Minibinder replacements against a Nitrospirota anti-sigma factor antagonist

The target was an anti-sigma factor antagonist from Nitrospirota, possibly a single domain of the protein.

Target sequence: MQVSERQEGDATIVKLEGRFDFANRRVFKDTIDRVQSSSSQRVILDLEGVSFVDSSALGLLVIAHQQFKTRQQRLSLAHPQPYVRQVLELANVPKMIPVYSTVREAVAAAGEAMTAVR

Starting binder: QNPPVKKLKIYIKILIEAMFFEIIDYANGDESLESVLSNMDKLIEALKEFYESFIEEDSDIDEEEAKSLFKEALSTMKELYKKLEKKKNQ

Structure prediction before any mutation:
């Protein structure tokens, strides 16, 4: 699994490419720890390049959500392909972690939420 | 059958599997004991958060069944945590 990072507005976009599964647990865990130590209050996982997820990946998403929440950072997911989207829905991930169709929507929604609170 | 209870059962299964995946990471030497215990604690907190959100939903929830499932899952996850935590003291 390949990982790349970029900044869009006040959000850090983490792009995952390939298989998000048990074999790639360490790559994901190291990425989350690195991103958490940055100053970004918002983290968006871009799932466009993710071809497969397993139950290990679902558990890692739950752990990451709690990890960011503890530091008052927000995790959201963007652009899951149809198969991955179905897995997330069946696992009830969207109930706890916001899921957007595109990265642009995820960035816009987080920005609007911050503005609306004011 | 109670559809909201099915959702709780699915989420519990994901969390308990995640507990075992963390234990495997420790056993394989891929994660420290402290890191694994911290992640298992996050999974326990995730169970509490999901359950509270689940109960607050406006639906015909079988609350007695949901509470029983929650208590059983919490007990299981805390027992797994305690078993692994004993390694810290050895």
């Amino acid at each position: 699994m390949q990982v790349s990072e970029r900044q869009e507005g006040d959000a850090t976009i983490v792009k995952l490419e390939g298989r998000f599964d048990f074999a790639n647990r360490r790559v994901f865990k190291d990425t989350i720890d690195r991103v958490q130590s940055s100053s970004s209050q918002r983290v968006i996982l871009d799932l466009e390049g993710v071809s497969f997820v397993d139950s290990s990946a679902l558990g890692l998403l739950v752990i990451a959500h709690q990890q960011f929440k503890t530091r008052q950072q927000r995790l959201s997911l963007a652009h899951p392909q149809p198969y991955v989207r179905q897995v997330l829905e069946l696992a009830n991930v969207p109930k706890m972690i916001p899921v957007y169709s595109t990265v642009r929507e995820a960035v816009a929604a987080a920005g609007e939420a911050m503005t609306a609170v004011r | 059958q109670n559809p909201p209870v099915k959702k709780l059962k699915i989420y519990i299964k994901i969390l308990i599997e995640a507990m075992f995946f963390e234990i495997i990471d420790y056993a394989n030497g891929d994660e420290s004991l402290e890191s694994v215990l911290s992640n298992m604690d996050k999974l326990i907190e995730a169970l509490k958060e999901f359950y509270e959100s689940f109960i607050e939903e406006d639906s015909d929830i079988d609350e007695e069944e949901a509470k029983s499932l929650f208590k059983e899952a919490l007990s299981t996850m805390k027992e797994l945590y305690k078993k692994l935590e004993k390694k810290k003291n050895q």

All structures and binding outcomes here were computed predictions, and none was checked by experiment.

The first variant, K42N, replaced a lysine in binder helix 2 that lay against target Q66 and Q67. It was predicted to come out level with the reference, at this point the starting binder, which was kept. N42 still reached Q66, and binder N39 gained a hydrogen bond to target Q67, perhaps making up for the shorter side chain.

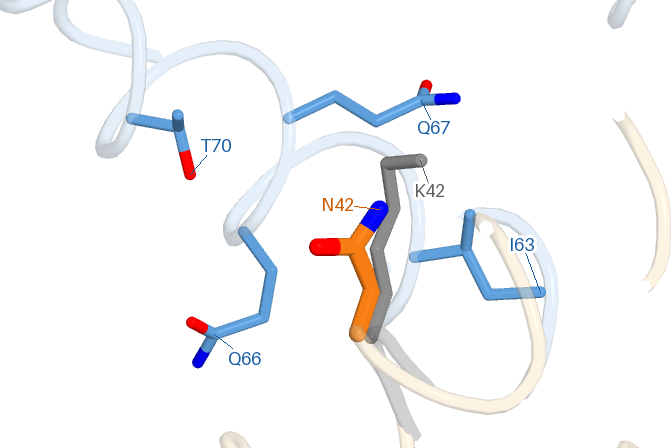
K42N near target I63, Q66, Q67 and T70, with the old side chain gray, the new one orange and target residues blue. These views use one predicted model apiece and draw its polar contacts as dashes; only those that persist from model to model count as bonds in the text.

E57Y replaced a helix 2 glutamate that formed a salt bridge with target K95. For this binder, it was predicted to be roughly binding-neutral and was not kept. The tyrosine only grazed K95, which suggested that the salt bridge was not essential.

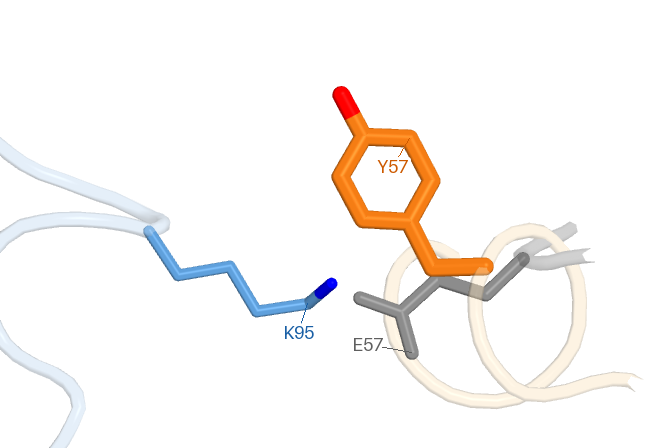
E57Y beside target K95.

K7M changed a helix 1 lysine that rested on target N92 and shared a backbone hydrogen bond with it. Engineered into the reference, it roughly preserved predicted binding, and the reference stayed as it was. Methionine retained both interactions, so a positive charge seemed unnecessary here, although binder E17 lost its hydrogen bond to target S55.

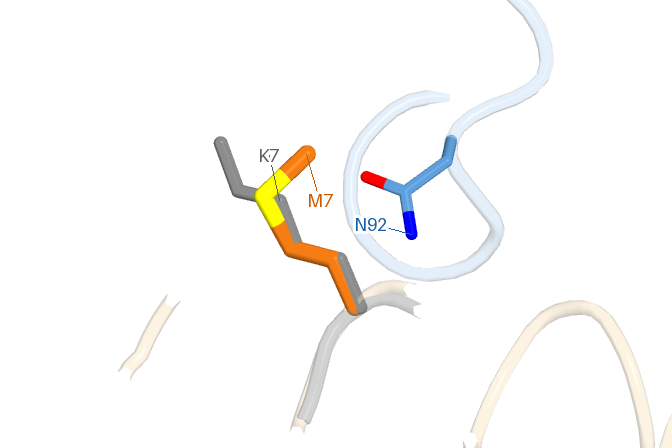
K7M beside target N92.

E31R reversed the charge of a binder loop residue that paired with target K29. When introduced, it severely impaired predicted binding and was dropped. The variant could not be placed reliably on the target. Repulsion between arginine and K29 was a plausible cause.

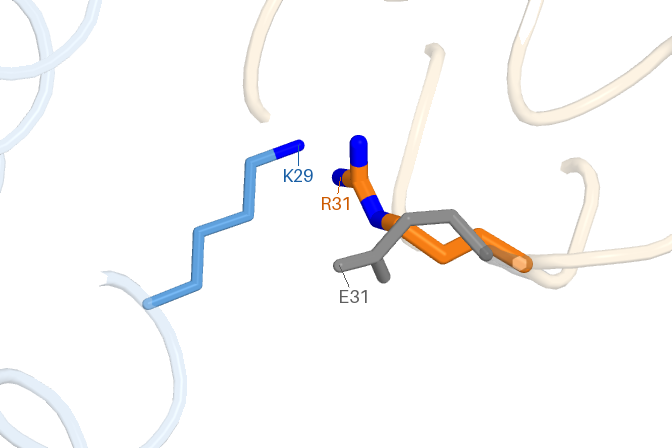
E31R beside target K29.

E22M replaced a helix 1 glutamate that formed salt bridges with target R25 and K29 and touched I63. The variant was predicted to fall far behind the reference and was discarded. No dependable binding arrangement emerged. Methionine could supply nonpolar contact but no counter-charge, which probably mattered beside these basic residues.

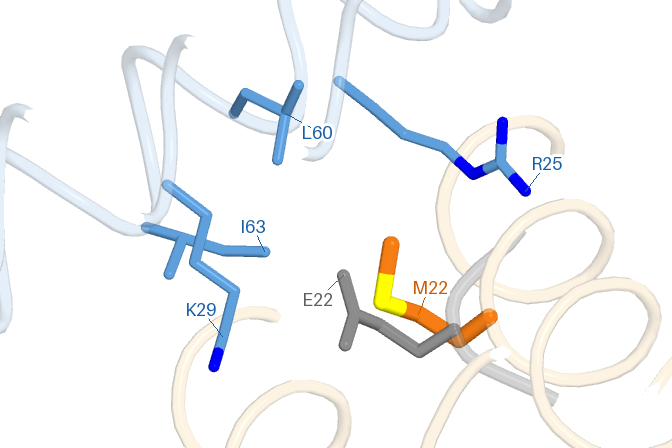
E22M among target R25, K29, L60 and I63.

E57N put a short amide in place of the glutamate paired with target K95. It was predicted to hinder binding and was not kept. N57 hardly reached K95, while binder E31 and E49 gained contact with target R26 and K69, respectively. Tyrosine had given up the same salt bridge without penalty, so that loss alone did not explain the result. Asparagine's poor fit in helices may have contributed.

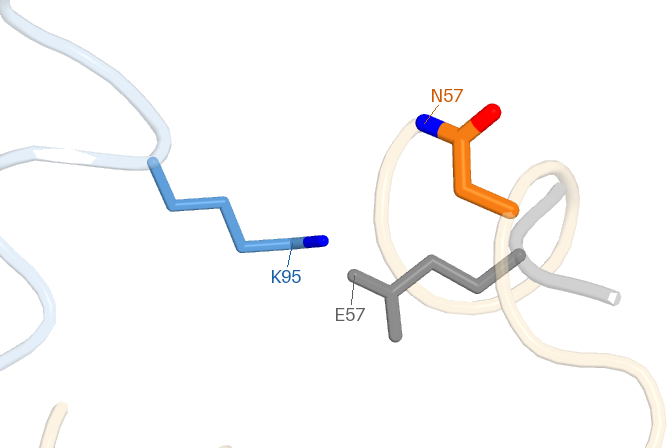
E57N beside target K95.

I10W enlarged a helix 1 residue that only brushed target L90, A91 and N92. In the reference, it greatly loosened predicted binding and was rejected. The modelled complex was too uncertain to interpret. The indole ring may have been too bulky, since light contact need not mean spare room.

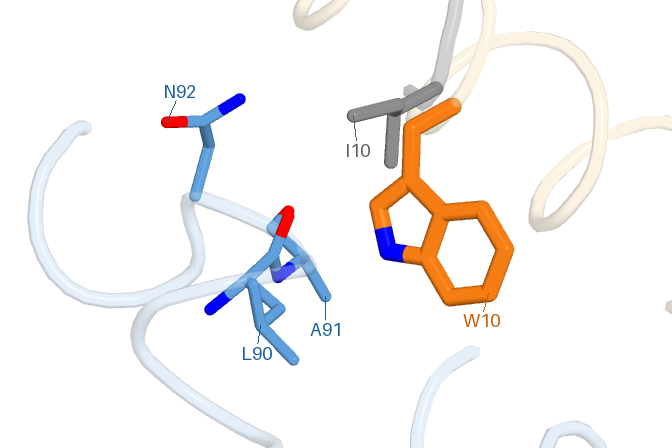
I10W near target L90, A91 and N92.

K7E reversed the charge of the lysine that lay on target N92 and shared a backbone hydrogen bond with it. This impaired predicted binding, and the reference was retained. Both interactions survived, so the contacts did not explain the decline. Given the tolerance for methionine, gaining a negative charge seemed more costly than losing the positive one.

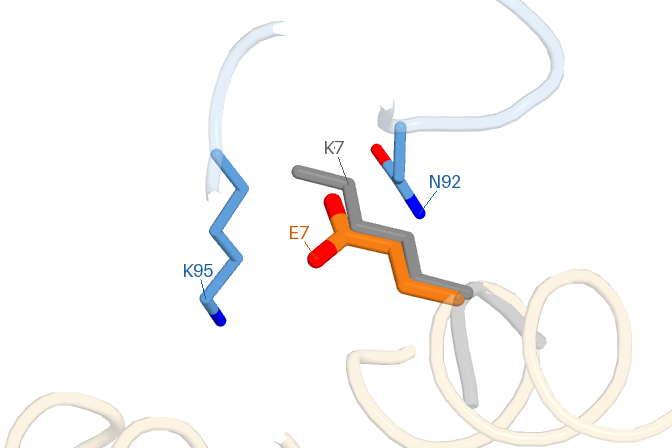
K7E near target N92 and K95.

F21E exchanged a helix 1 phenylalanine, seated against target F22, R25 and S56, for an acid. The variant was expected to finish far behind the reference and was set aside. E21 still touched target F22 and S56 and added a hydrogen bond to S56, while contact with R25 passed to binder D25. The new polar bond apparently could not substitute for a broad aromatic surface.

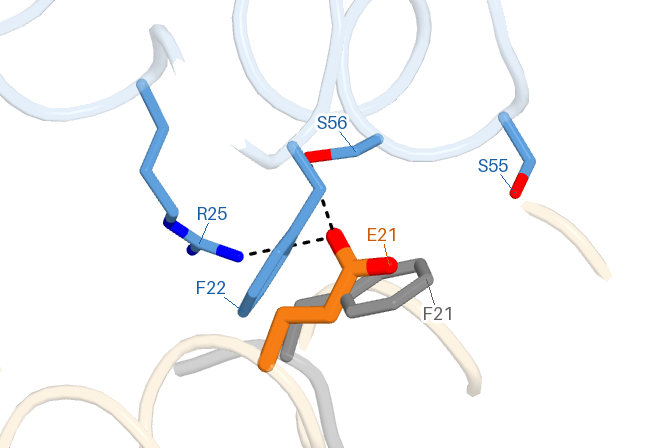
F21E among target F22, R25, S55 and S56.

E49W replaced a helix 2 glutamate that hydrogen-bonded to target Q66 and formed a salt bridge with K69. It was predicted to hinder binding and was not adopted. The tryptophan lay against target K95 and M96 instead, and binder F50 lost touch with M96, though binder D25 gained contact with target R25. The ring probably sacrificed useful polar bonds to compete for surface that F50 already covered.

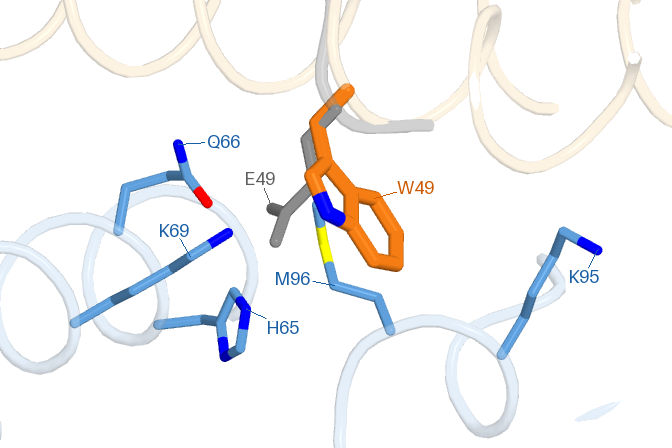
E49W near target H65, Q66, K69, K95 and M96.

E22P put proline in place of the glutamate that bridged target R25 and K29 and touched I63. It sharply loosened predicted binding and was dropped. The prediction settled on no trustworthy complex. Like methionine, proline lacked the charge, and it may also have distorted helix 1.

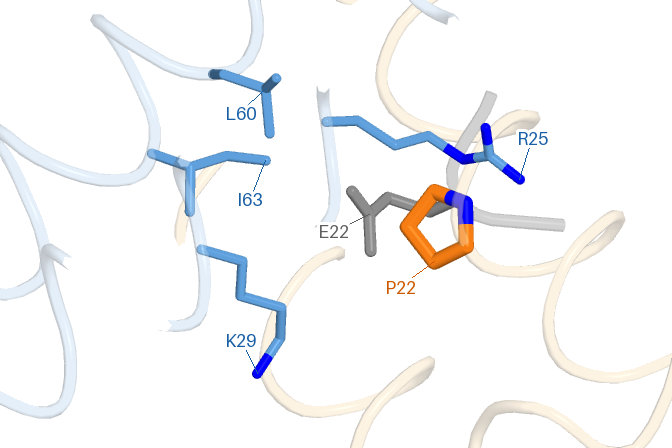
E22P among target R25, K29, L60 and I63.

E22Y tried an aromatic side chain at the same position, facing target R25, K29 and I63. When introduced, it badly impaired predicted binding and was not kept. Its placement on the target was again uncertain. A neutral hydroxyl was presumably no substitute for the carboxylate.

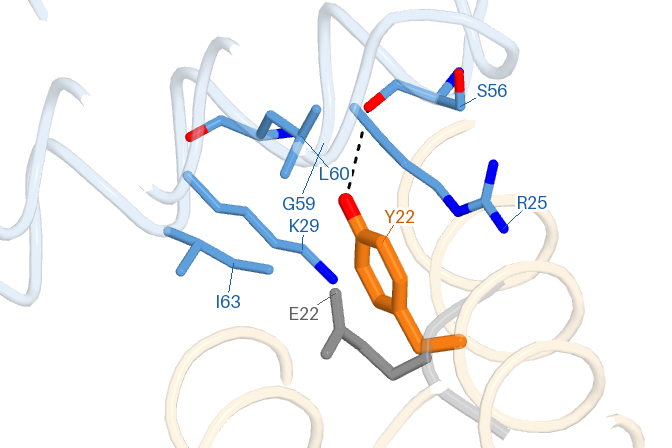
E22Y among target R25, K29, S56, G59, L60 and I63.

F50L shrank a helix 2 residue that covered target N92, K95 and M96. The variant was predicted to trail the reference by a wide margin and was discarded. It yielded no reliable bound structure. Leucine was still hydrophobic, so the size or flat shape of the ring was probably what the site needed.

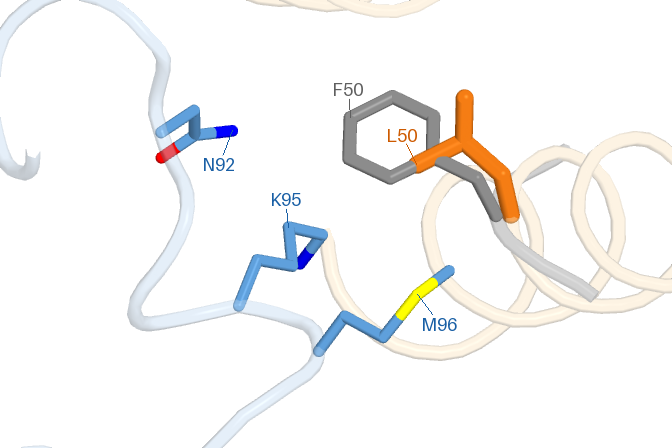
F50L near target N92, K95 and M96.

E22W placed tryptophan where glutamate had met target R25, K29 and I63. It was predicted to hinder binding severely and was rejected, with no credible docking arrangement. Methionine, proline, tyrosine and tryptophan differed widely in shape yet fared alike, pointing to the missing negative charge as the common cause.

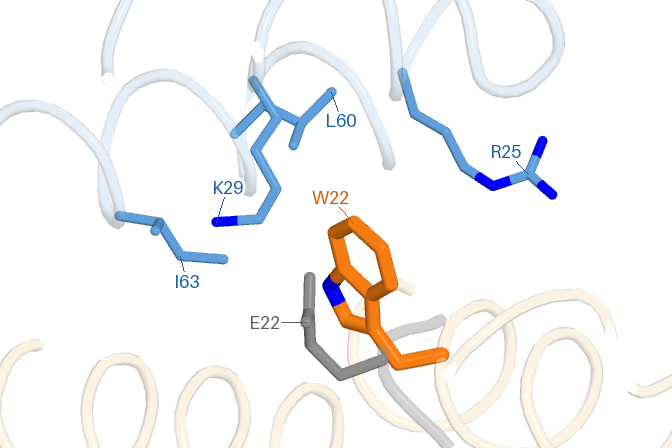
E22W among target R25, K29, L60 and I63.

F21V put a small branched side chain in place of the ring that contacted target F22, R25 and S56. It greatly loosened predicted binding and was not kept. Valine reached only target F22, and binder E22 lost its salt bridge to target R25 and its contact with I63. Binder D25 gained contact with R25 and binder D30 paired with it, evidently without compensating. The ring may therefore also have helped organize the neighboring charges.

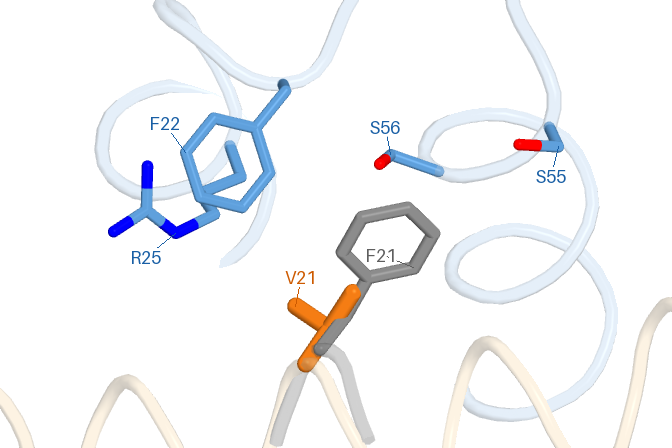
F21V among target F22, R25, S55 and S56.

F21Q replaced the same ring, against target F22, R25 and S56, with a neutral amide. It strongly impaired predicted binding and was dropped. The binder's position could not be established with confidence. With acidic, small nonpolar and neutral polar replacements all faring poorly, the likeliest requirement was the large aromatic surface itself.

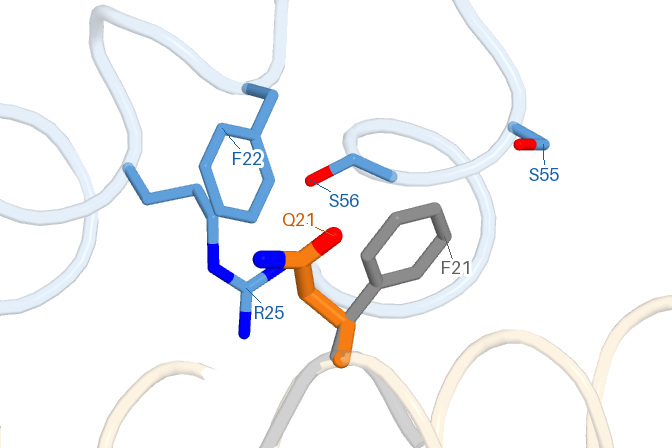
F21Q, overlaid on the earlier design's pose, among target F22, R25, S55 and S56.

N39D added a negative charge to a helix 2 residue that touched target I63. The variant was predicted to come out ahead and became the new reference. D39 stayed against I63 and formed a salt bridge with target K29. In the binder loop, E31 lost its own bridge to K29, and D30 lost its backbone hydrogen bond to target R26. Aspartate probably gave K29 a well-placed partner without adding bulk.

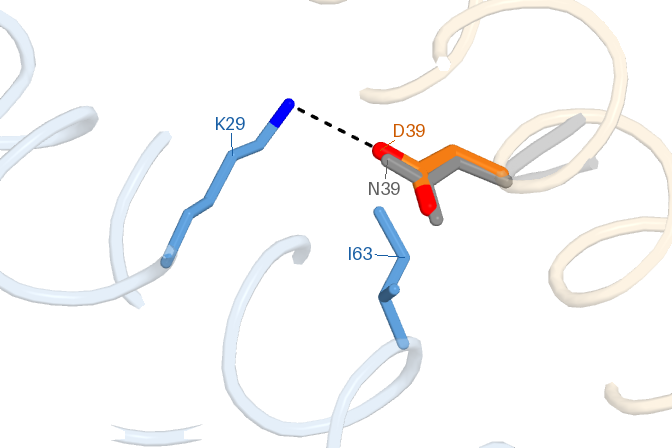
N39D near target K29 and I63.

E45Q, made in the N39D reference, removed the charge from a helix 2 residue that only skimmed target Q66. It was predicted to help binding and was carried forward. Q45 remained just as peripheral, but binder D30 regained its backbone hydrogen bond to target R26, and binder E31 formed a salt bridge with R26. The local contacts did not explain the gain, which may have come indirectly through the loop.

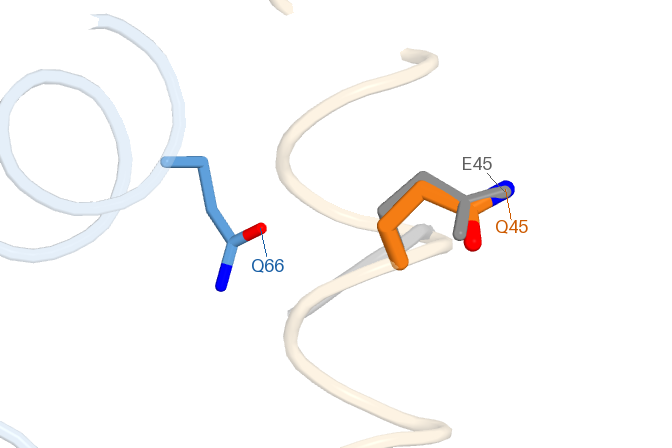
E45Q beside target Q66.

The best design overall was N39D/E45Q. It was predicted to bind far better than the starting binder, with a confidently modelled interface.

Final binder: QNPPVKKLKIYIKILIEAMFFEIIDYANGDESLESVLSDMDKLIQALKEFYESFIEEDSDIDEEEAKSLFKEALSTMKELYKKLEKKKNQ

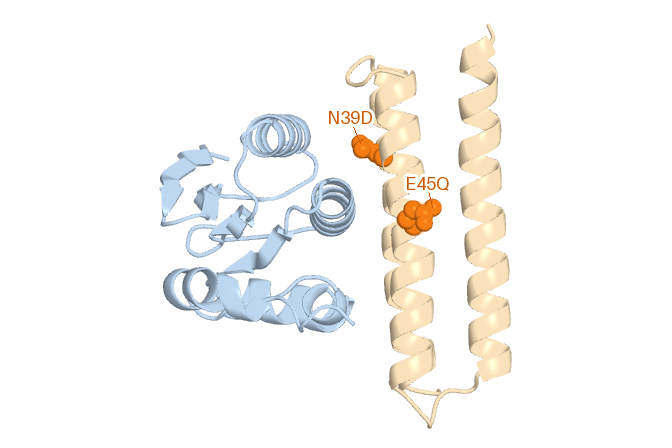
The final complex, with the target pale blue, the binder pale orange and the N39D/E45Q side chains as orange spheres.

The predictions favored a binder that met the target's basic patch of R25, R26 and K29 with acidic side chains. Binder E22 tolerated none of its replacements, D39 was preferred to asparagine, and E31 and the untested D25 completed the cluster. They also favored aromatic rings at binder F21, against target F22 and S56, and binder F50, against target N92, K95 and M96. Binder Y11, I14, L15 and L43 covered the nonpolar surface of target L58, V62, I63, A91 and M96, but were never varied. Glutamate suited binder position 49, facing target Q66 and K69, while neutral glutamine was preferred at 45.

Binder positions 7, 42 and 57 were more forgiving, accepting methionine, asparagine and tyrosine, respectively, without predicted gain. The changes to avoid, on these predictions, were removing or reversing the acidic charges at 22 and 31, giving up either phenylalanine ring, and introducing tryptophan at 10 or 49, glutamate at 7 or asparagine at 57.